# Designing a minibinder for RimP

The starting design is a 63-residue minibinder that lays its third strand alongside a strand of the target and rests its first helix against a target helix. That target is the ribosome maturation factor RimP from Deferribacter.

Target sequence: MDVLSNSIKEKVKSYLEENVKNEFLDIYDIQFRREKSGWVLRIFIEGDNVGLSDCISVSKQVSKWLDEVDIIPYENYNLEVSTPGATREIRNLDEFKKYIGKYCKIKLVEHDKYGRKNYKGYIKNVEGDIITLFVEEENKEFEIDYYLVKKANLEIKF

Starting binder: DKVLDELFEQAKEFVEEVKKKKSDKEVIYEKTVTAEDDGKIYELKIKIVKNPMEVVLRLSRNK

Co-folded model of the target and the binder:
């Protein structure tokens, strides 16, 4: 991430924390990056009752603020506000630690020492680079090396 | 802003429309809505992921 994009992201973060975040609405993540469609400022909001009306409110508030401060130097860009949902991506080790106790799906880049490439289970522990996952169907814990993880998401267990 | 309110009202209608659809699987619904003000066209892209419900609003910005 370049210095300008990171600077813009940090300014947006400060604004959201000071003016938008409250006891019912938290800022889950902020991204500012160039995509095929152009530059995108993406804001993920969350909370127990956060939905469409909150996405609209945040969109209006941020849009008005961006018009006033003019910190984005590009003539065209997209403002995106969304809810992350129950099947959100688990993006790093810190998020795995945050979601201990949650059910997830993990896909590996290659077969691991157990000969497996896919897992569904409960996150039991994260120590160093090792994720301990309980697979209920097998009544067994597996130790997964984080650096083999290709993609992981929270998952709804049926 | 009047034009943004028009766009977001259409987003509300679309979400209500999607809520009425029956589905027991994850389904993605997409709609692009536009509004015009003084000859300029404004665009909002709405994505709804259902089961569970997740909403994405993407507003085009031009200086």
């Amino acid at each position: 991430m370049d210095v300008l994009s990171n600077s813009i992201k940090e300014k947006v973060k400060s604004y959201l924390e000071e003016n938008v975040k409250n006891e019912f609405l938290d800022i889950y993540d902020i991204q500012f990056r160039r995509e095929k469609s152009g530059w995108v400022l993406r804001i993920f909001i969350e909370g127990d009752n956060v939905g469409l009306s909150d996405c609209i409110s945040v969109s209006k508030q941020v849009s008005k603020w961006l018009d006033e401060v003019d910190i984005i130097p590009y003539e065209n860009y997209n403002l995106e506000v969304s809810t992350p949902g129950a099947t959100r991506e688990i993006r790093n080790l810190d998020e795995f630690k945050k979601y201990i106790g949650k059910y997830c799906k993990i896909k590996l880049v290659e077969h691991d020492k157990y000969g497996r490439k896919n897992y569904k289970g409960y996150i039991k522990n994260v120590e160093g680079d090792i994720i301990t996952l309980f697979v209920e169907e097998e009544n067994k814990e597996f130790e997964i090396d984080y650096y083999l993880v290709k993609k992981a998401n929270l998952e709804i267990k049926f | 802003d009047k034009v943004l309110d028009e766009l977001f009202e259409q987003a509300k209608e679309f979400v209500e429309e999607v809520k009425k659809k029956k589905s027991d699987k994850e389904v993605i619904y997409e709609k692009t809505v536009t509004a015009e003000d003084d000859g300029k066209i404004y665009e909002l892209k709405i994505k709804i992921v259902k089961n569970p419900m997740e909403v994405v609003l993407r507003l085009s910005r031009n200086k």

Binder strand 3 makes backbone hydrogen bonds with target Y77, L79, V81 and T83. On helix 1, binder F8, K12 and V15 cover a patch around target L52 and I56, while binder D5 forms a salt bridge with target K60.

All structures and binding effects here are computed, and none has been tested experimentally. Each variant alters the binder and is compared with the working design, the best so far.

## 1. Positions 8, 11 and 62

Consider F8->L and A11->M in helix 1, with N62->D in strand 3. Worth it?

Result: Probably not; binding is predicted to fall. F8 spans target I56, S59 and K60, whereas leucine reaches only I56. M11 finds no steady partner, D62 stays peripheral, and binder K12 and L57 lose contact with target L52. Thinner hydrophobic coverage may be responsible, but no single change can be blamed.

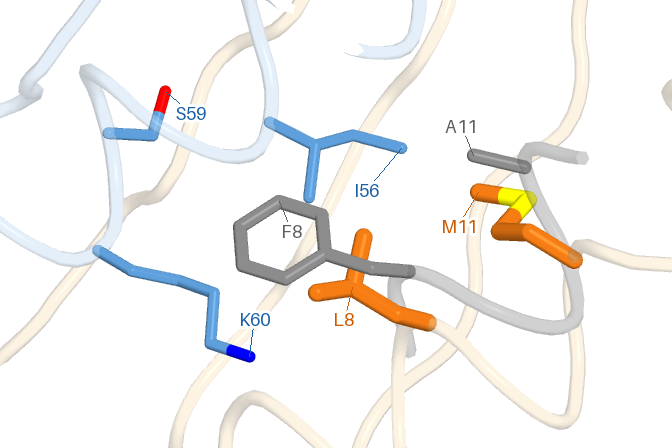
F8->L and A11->M near target I56, S59 and K60, with old side chains gray, new ones orange and target residues blue. In every panel, a dashed line is a polar contact in that particular model; some don't hold up in repeat predictions, and the text doesn't count them.

## 2. Position 61

Is R61->K, in strand 3, bad news for binding?

Result: Neither good nor bad, by prediction. Lysine gives up contact with target L79 and some hydrogen bonding, but keeps the salt bridge to D67 and the backbone pairing with Y77. Either long, positive side chain seems to serve.

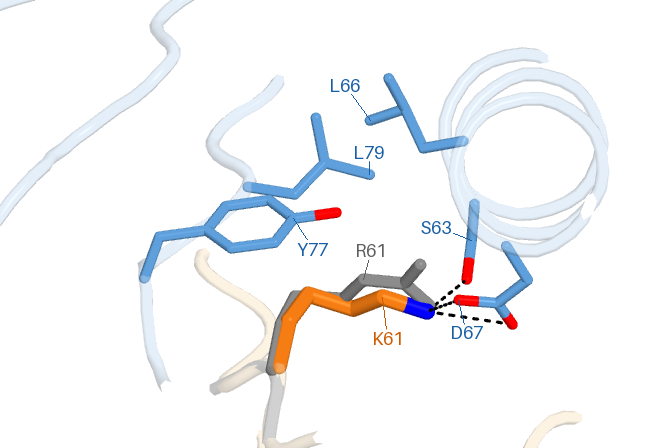
R61->K beside target S63, D67, Y77 and L79.

## 3. Position 55

Is V55->W, early in strand 3, a favourable change?

Result: No, it is predicted to be unfavourable. Tryptophan keeps valine's backbone bonds to target T83 and adds contact with G51 and L52, while binder K12 loses L52. The double ring may be too bulky here, though the contacts do not settle it.

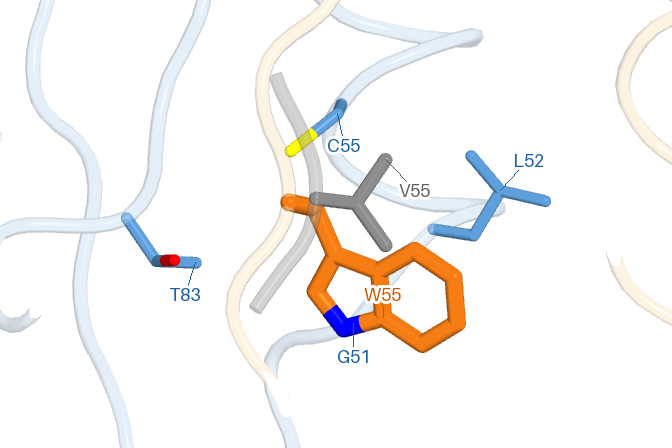
V55->W near target G51, L52 and T83, with the old binder laid onto the new pose.

## 4. Position 8

What about F8->I in helix 1: is it worth making?

Result: Probably not; weaker binding is expected. Like leucine, isoleucine holds target I56 but loses S59 and K60, and binder L4 moving against K60 does not compensate. A branched side chain appears unable to replace the broad ring.

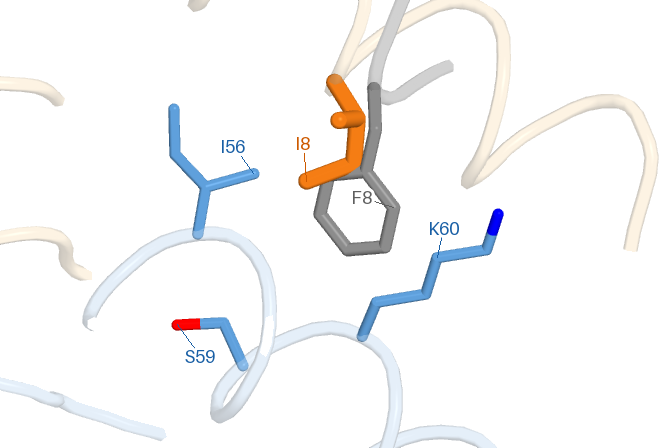
F8->I facing target I56, S59 and K60.

## 5. Position 60

Would S60->R, in strand 3, be bad news?

Result: No, nor good news; predicted binding is about level. Serine's hydrogen bond to target N78 gives way to arginine's bonds with N76 and the S37 backbone, apparently an even trade.

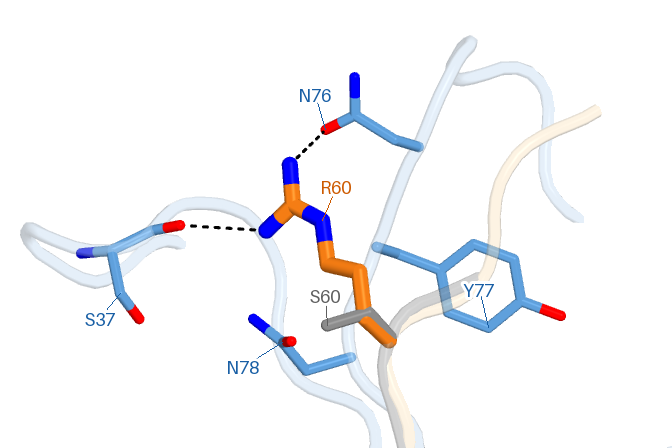
S60->R near target S37, N76 and N78.

## 6. Position 57

Does L57->Y, in the middle of strand 3, favour binding?

Result: No, it is predicted to be strongly unfavourable. Leucine nestles against target L52, C55 and I56 while its backbone pairs with V81. With tyrosine, the binder cannot be placed reliably at all, suggesting that this hydrophobic recess cannot accept a large, polar-tipped ring.

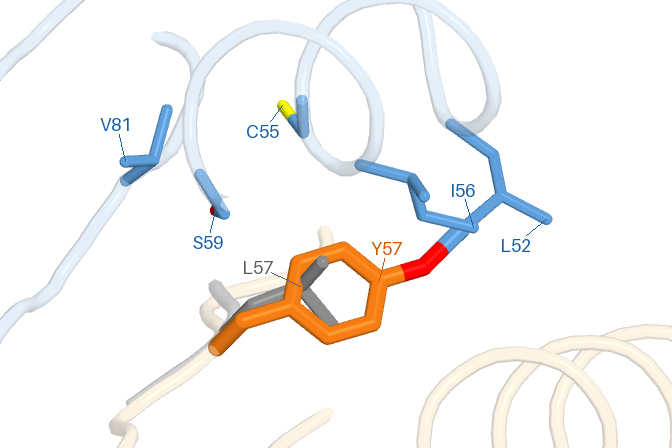
L57->Y with target L52, C55, I56 and V81.

## 7. Position 12

Is K12->D in helix 1 worth a try?

Result: Probably not; modelled binding drops. Lysine's long hydrocarbon stem lies against target L52 and I56, whereas aspartate only grazes I56. It plausibly lacks the reach and brings charge too near a greasy surface. Binder R61 also loses some contacts.

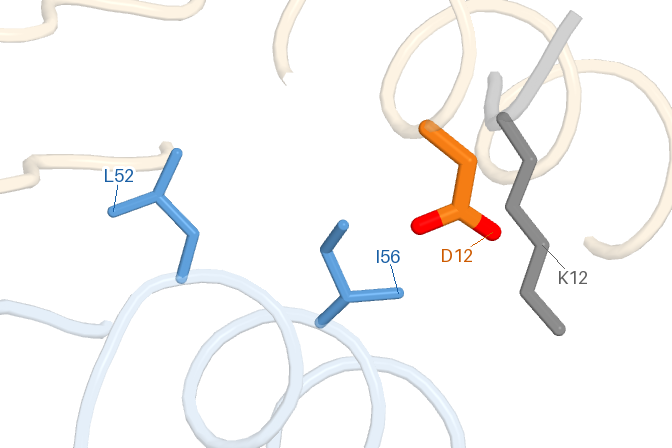
K12->D beside target L52 and I56.

## 8. Position 8

Is F8->Y, adding a hydroxyl to the helix 1 ring, bad news?

Result: Yes, the prediction is for weaker binding. Tyrosine keeps phenylalanine's contacts with target I56, S59 and K60 and even hydrogen-bonds to S59, so the contacts do not explain the loss. Perhaps burying the hydroxyl costs more than its bond repays.

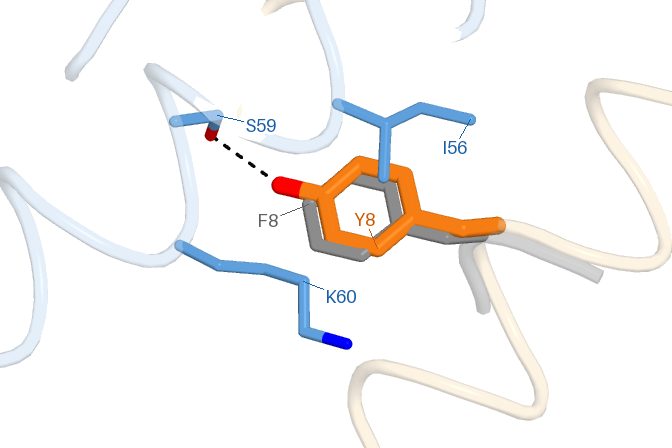
F8->Y against target I56, S59 and K60.

## 9. Positions 15, 54 and 57

Are V15->A in helix 1, and E54->A and L57->A in strand 3, favourable together?

Result: No, they are computed to be unfavourable. A15 still meets target L52, but position 54 loses its hold on P84 and G85. Position 57 keeps its backbone pairing while losing L52, C55 and I56. This variant alone cannot apportion the cost.

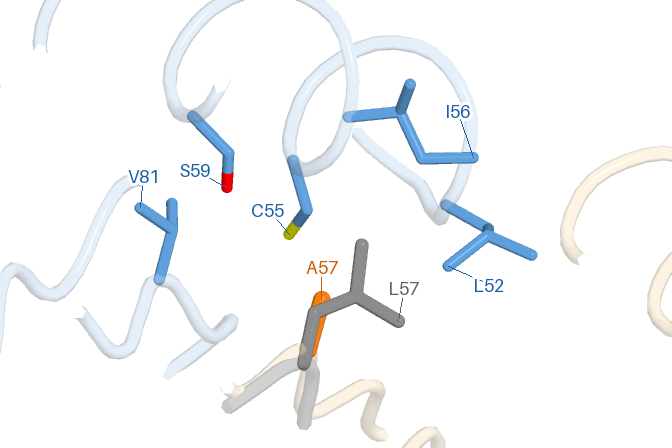
L57->A near target L52, C55, I56 and V81.

## 10. Position 57

And L57->A by itself: worth it?

Result: Probably not; a loss of binding is predicted. The backbone bond to target V81 survives, but the hydrophobic contacts vanish, and new bonds from binder E54 to the G85 and A86 backbone do not make up for them. Alanine seems to underfill the space that tyrosine overfills.

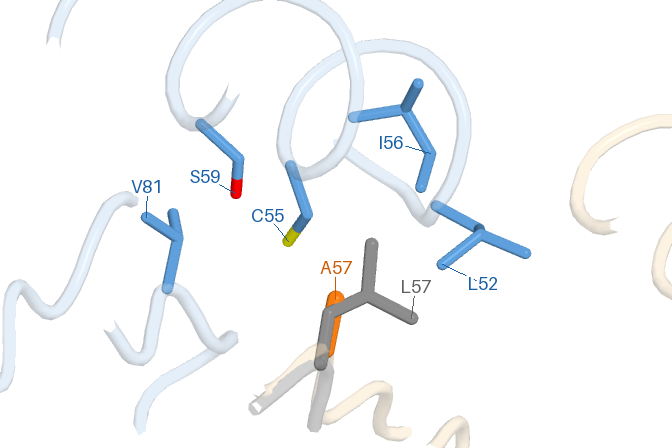
L57->A with target L52, C55, I56 and V81.

## 11. Positions 4, 55 and 63

Are L4->M in helix 1, V55->I in strand 3 and K63->M at the tail bad news?

Result: Neither good nor bad; little change is expected. Position 4 hardly engages the target either way, and I55 adds contact with target L52. M63 trades lysine's bonds to target D70 and I72 for packing against E75 and Y77. Gains and losses may cancel.

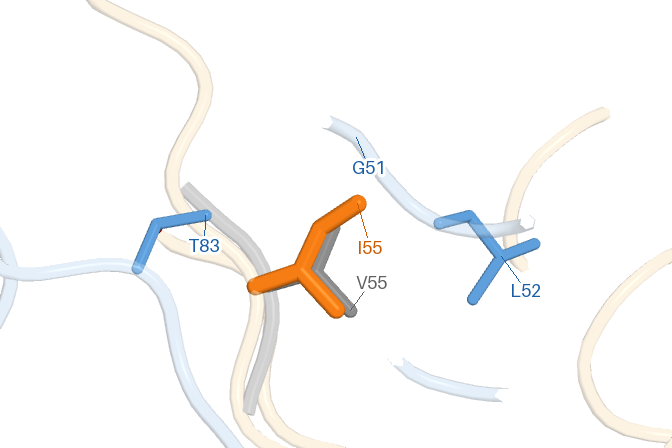
V55->I near target G51, L52 and T83, with the old binder laid onto the new pose.

## 12. Position 58

Is R58->Q, in strand 3, favourable?

Result: It is predicted to be neutral. Arginine forms salt bridges with target E35 and E80 but also sits near the positive R42. Glutamine sheds both attraction and repulsion, which may balance, while still touching N78 and hydrogen-bonding to E80.

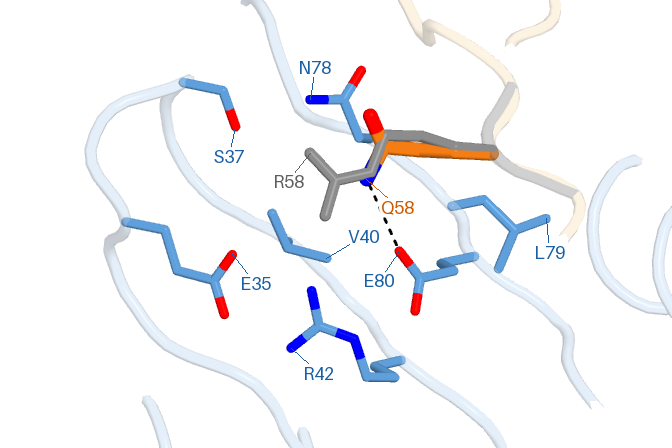
R58->Q among target E35, R42, N78 and E80.

## 13. Position 49

Is V49->Y, in strand 2, worth making?

Result: Probably, yes. A gain in binding is predicted, and this becomes the working design. Neither residue steadily touches the target, so the contacts offer no explanation; an effect on the binder's own fold is one possibility.

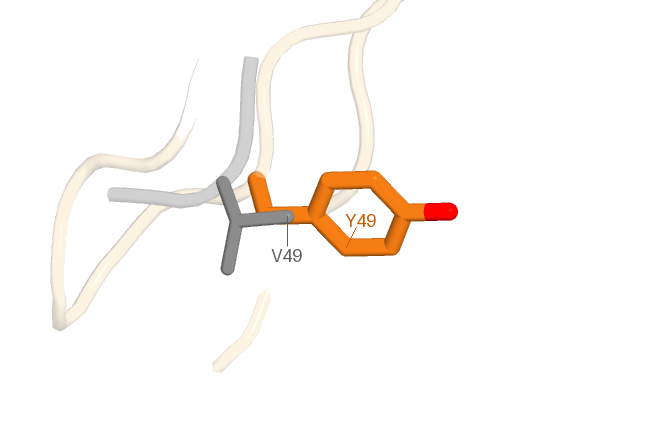
V49->Y, with no target residue close enough to be drawn.

## 14. Position 55

With Y49 in place, is V55->Y in strand 3 bad news?

Result: No, it is predicted to be good news, and Y55 is carried forward. In the working design, valine contacts only target L52; tyrosine also covers G51 and restores the backbone bonds to T83. A single ring may fit better than tryptophan's pair, though tryptophan was tried without Y49.

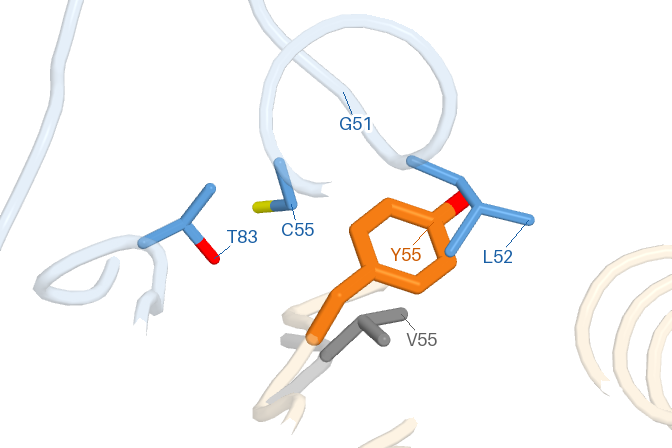
V55->Y beside target G51, L52, C55 and T83.

## 15. Positions 26, 60 and 61

Is it favourable to combine E26->P, in a loop, with S60->R and R61->K in strand 3?

Result: Yes, favourable by prediction, and all three join the working design. R60 keeps serine's bond to target N78 while reaching S37 and N76, and K61 retains the D67 salt bridge. Position 26 stays off the interface, where proline might stiffen the loop. Both strand changes were neutral alone in an earlier design, but proline is never isolated, so the credit stays with the group.

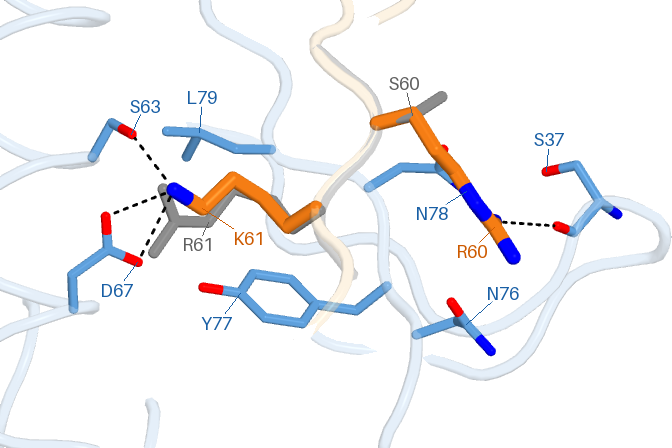
R61->K and S60->R near target S37, D67, N76, Y77 and N78.

## 16. Positions 8, 54 and 63

Take F8->H in helix 1, E54->R in strand 3 and K63->R at the tail. Worth it?

Result: Probably not; binding is expected to weaken. Histidine loses target S59, R54 stays by T83 and G85, and R63 preserves the D70 salt bridge. Binder L57 also loses target L52. Earlier results make the replacement of F8 a suspect, without proving it.

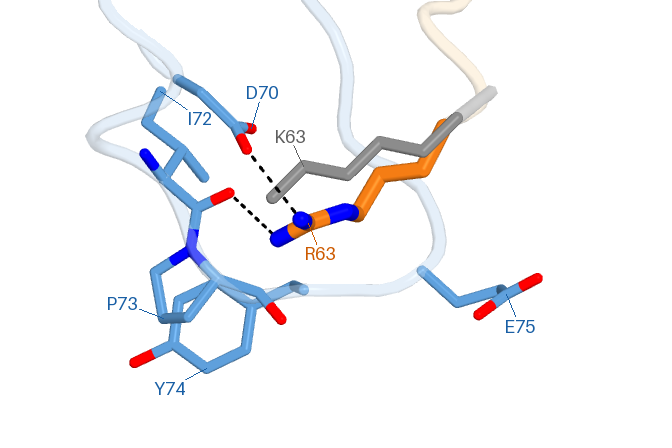
K63->R near target D70, I72, P73 and E75.

## 17. Position 55

Is Y55->F, removing the hydroxyl from this strand 3 ring, bad news?

Result: Neither good nor bad in the model, so tyrosine stays. Phenylalanine covers target G51 and L52 and makes the same backbone bonds, which suggests the ring matters more than the hydroxyl.

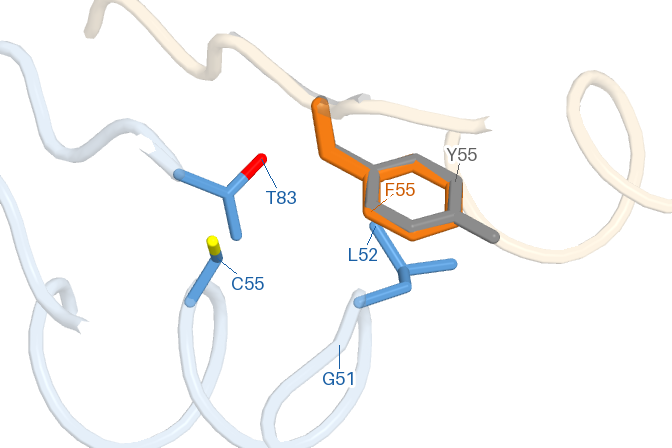
Y55->F beside target G51, L52 and T83.

## 18. Position 11

Is A11->W, in helix 1, a favourable change?

Result: No, a large loss of binding is predicted. Alanine just brushes target L52; tryptophan merely brushes I56, and binder F8 loses target S59. The bulk may disturb how the helix sits, although such small contact changes hardly explain so large a fall.

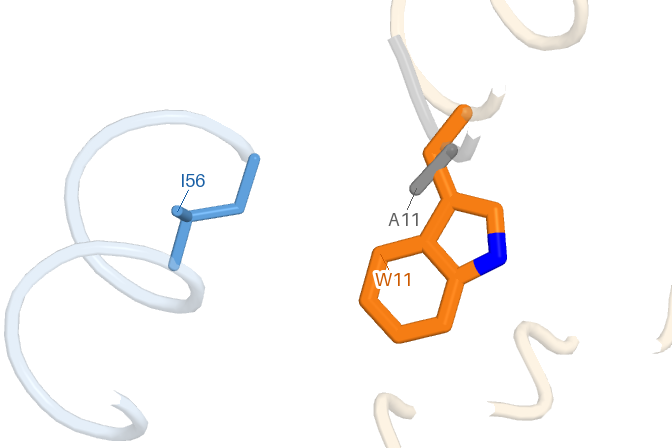
A11->W near target I56.

## 19. Positions 55, 60 and 63

Are Y55->L and R60->V in strand 3, with K63->F at the tail, worth making?

Result: Probably not; predicted binding falls sharply. L55 keeps tyrosine's partners, but V60 loses the hydrogen bonds to target S37 and N78. F63 gives up D70 and I72 while settling against Y77. Stripping polar contacts from both positions may be costly, but none of these changes is tested alone.

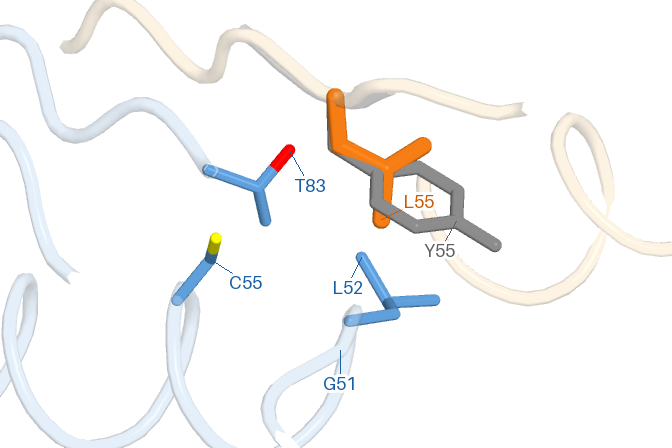
Y55->L near target G51, L52 and T83, with the old binder laid onto the new pose.

## The best design

The best design is variant 15, carrying E26->P, V49->Y, V55->Y, S60->R and R61->K. It is predicted to bind far better than the start, with a confidently modelled interface.

Final binder: DKVLDELFEQAKEFVEEVKKKKSDKPVIYEKTVTAEDDGKIYELKIKIYKNPMEYVLRLRKNK

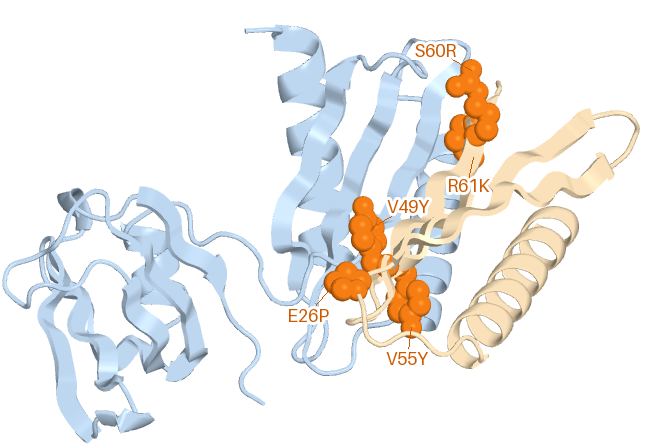
The final complex, with the target pale blue, the binder pale orange and side chains that differ from the start as orange spheres.

## What this target wants

The predictions favour a binder strand paired along target Y77 to T83, with well-fitted hydrophobic side chains around target L52 and I56. They prefer leucine at binder position 57, phenylalanine at 8, and tyrosine or phenylalanine at 55. Lysine's long stem suits position 12, and small alanine suits 11.

Farther along the strand, the predictions allow more choice: arginine or glutamine at binder position 58, serine or arginine at 60, and lysine or arginine at 61, facing target D67. The best design also keeps K63 beside target D70. Off the interface, Y49 is favoured, and P26 as part of its combination.

The changes to avoid, on these predictions, are tyrosine or alanine at binder position 57, isoleucine or tyrosine at 8, aspartate at 12, and tryptophan at 11 or 55. Making both 60 and 63 hydrophobic is also suspect. Extra contacts alone do not ensure better predicted binding; the side chain's size and polarity appear to matter as well.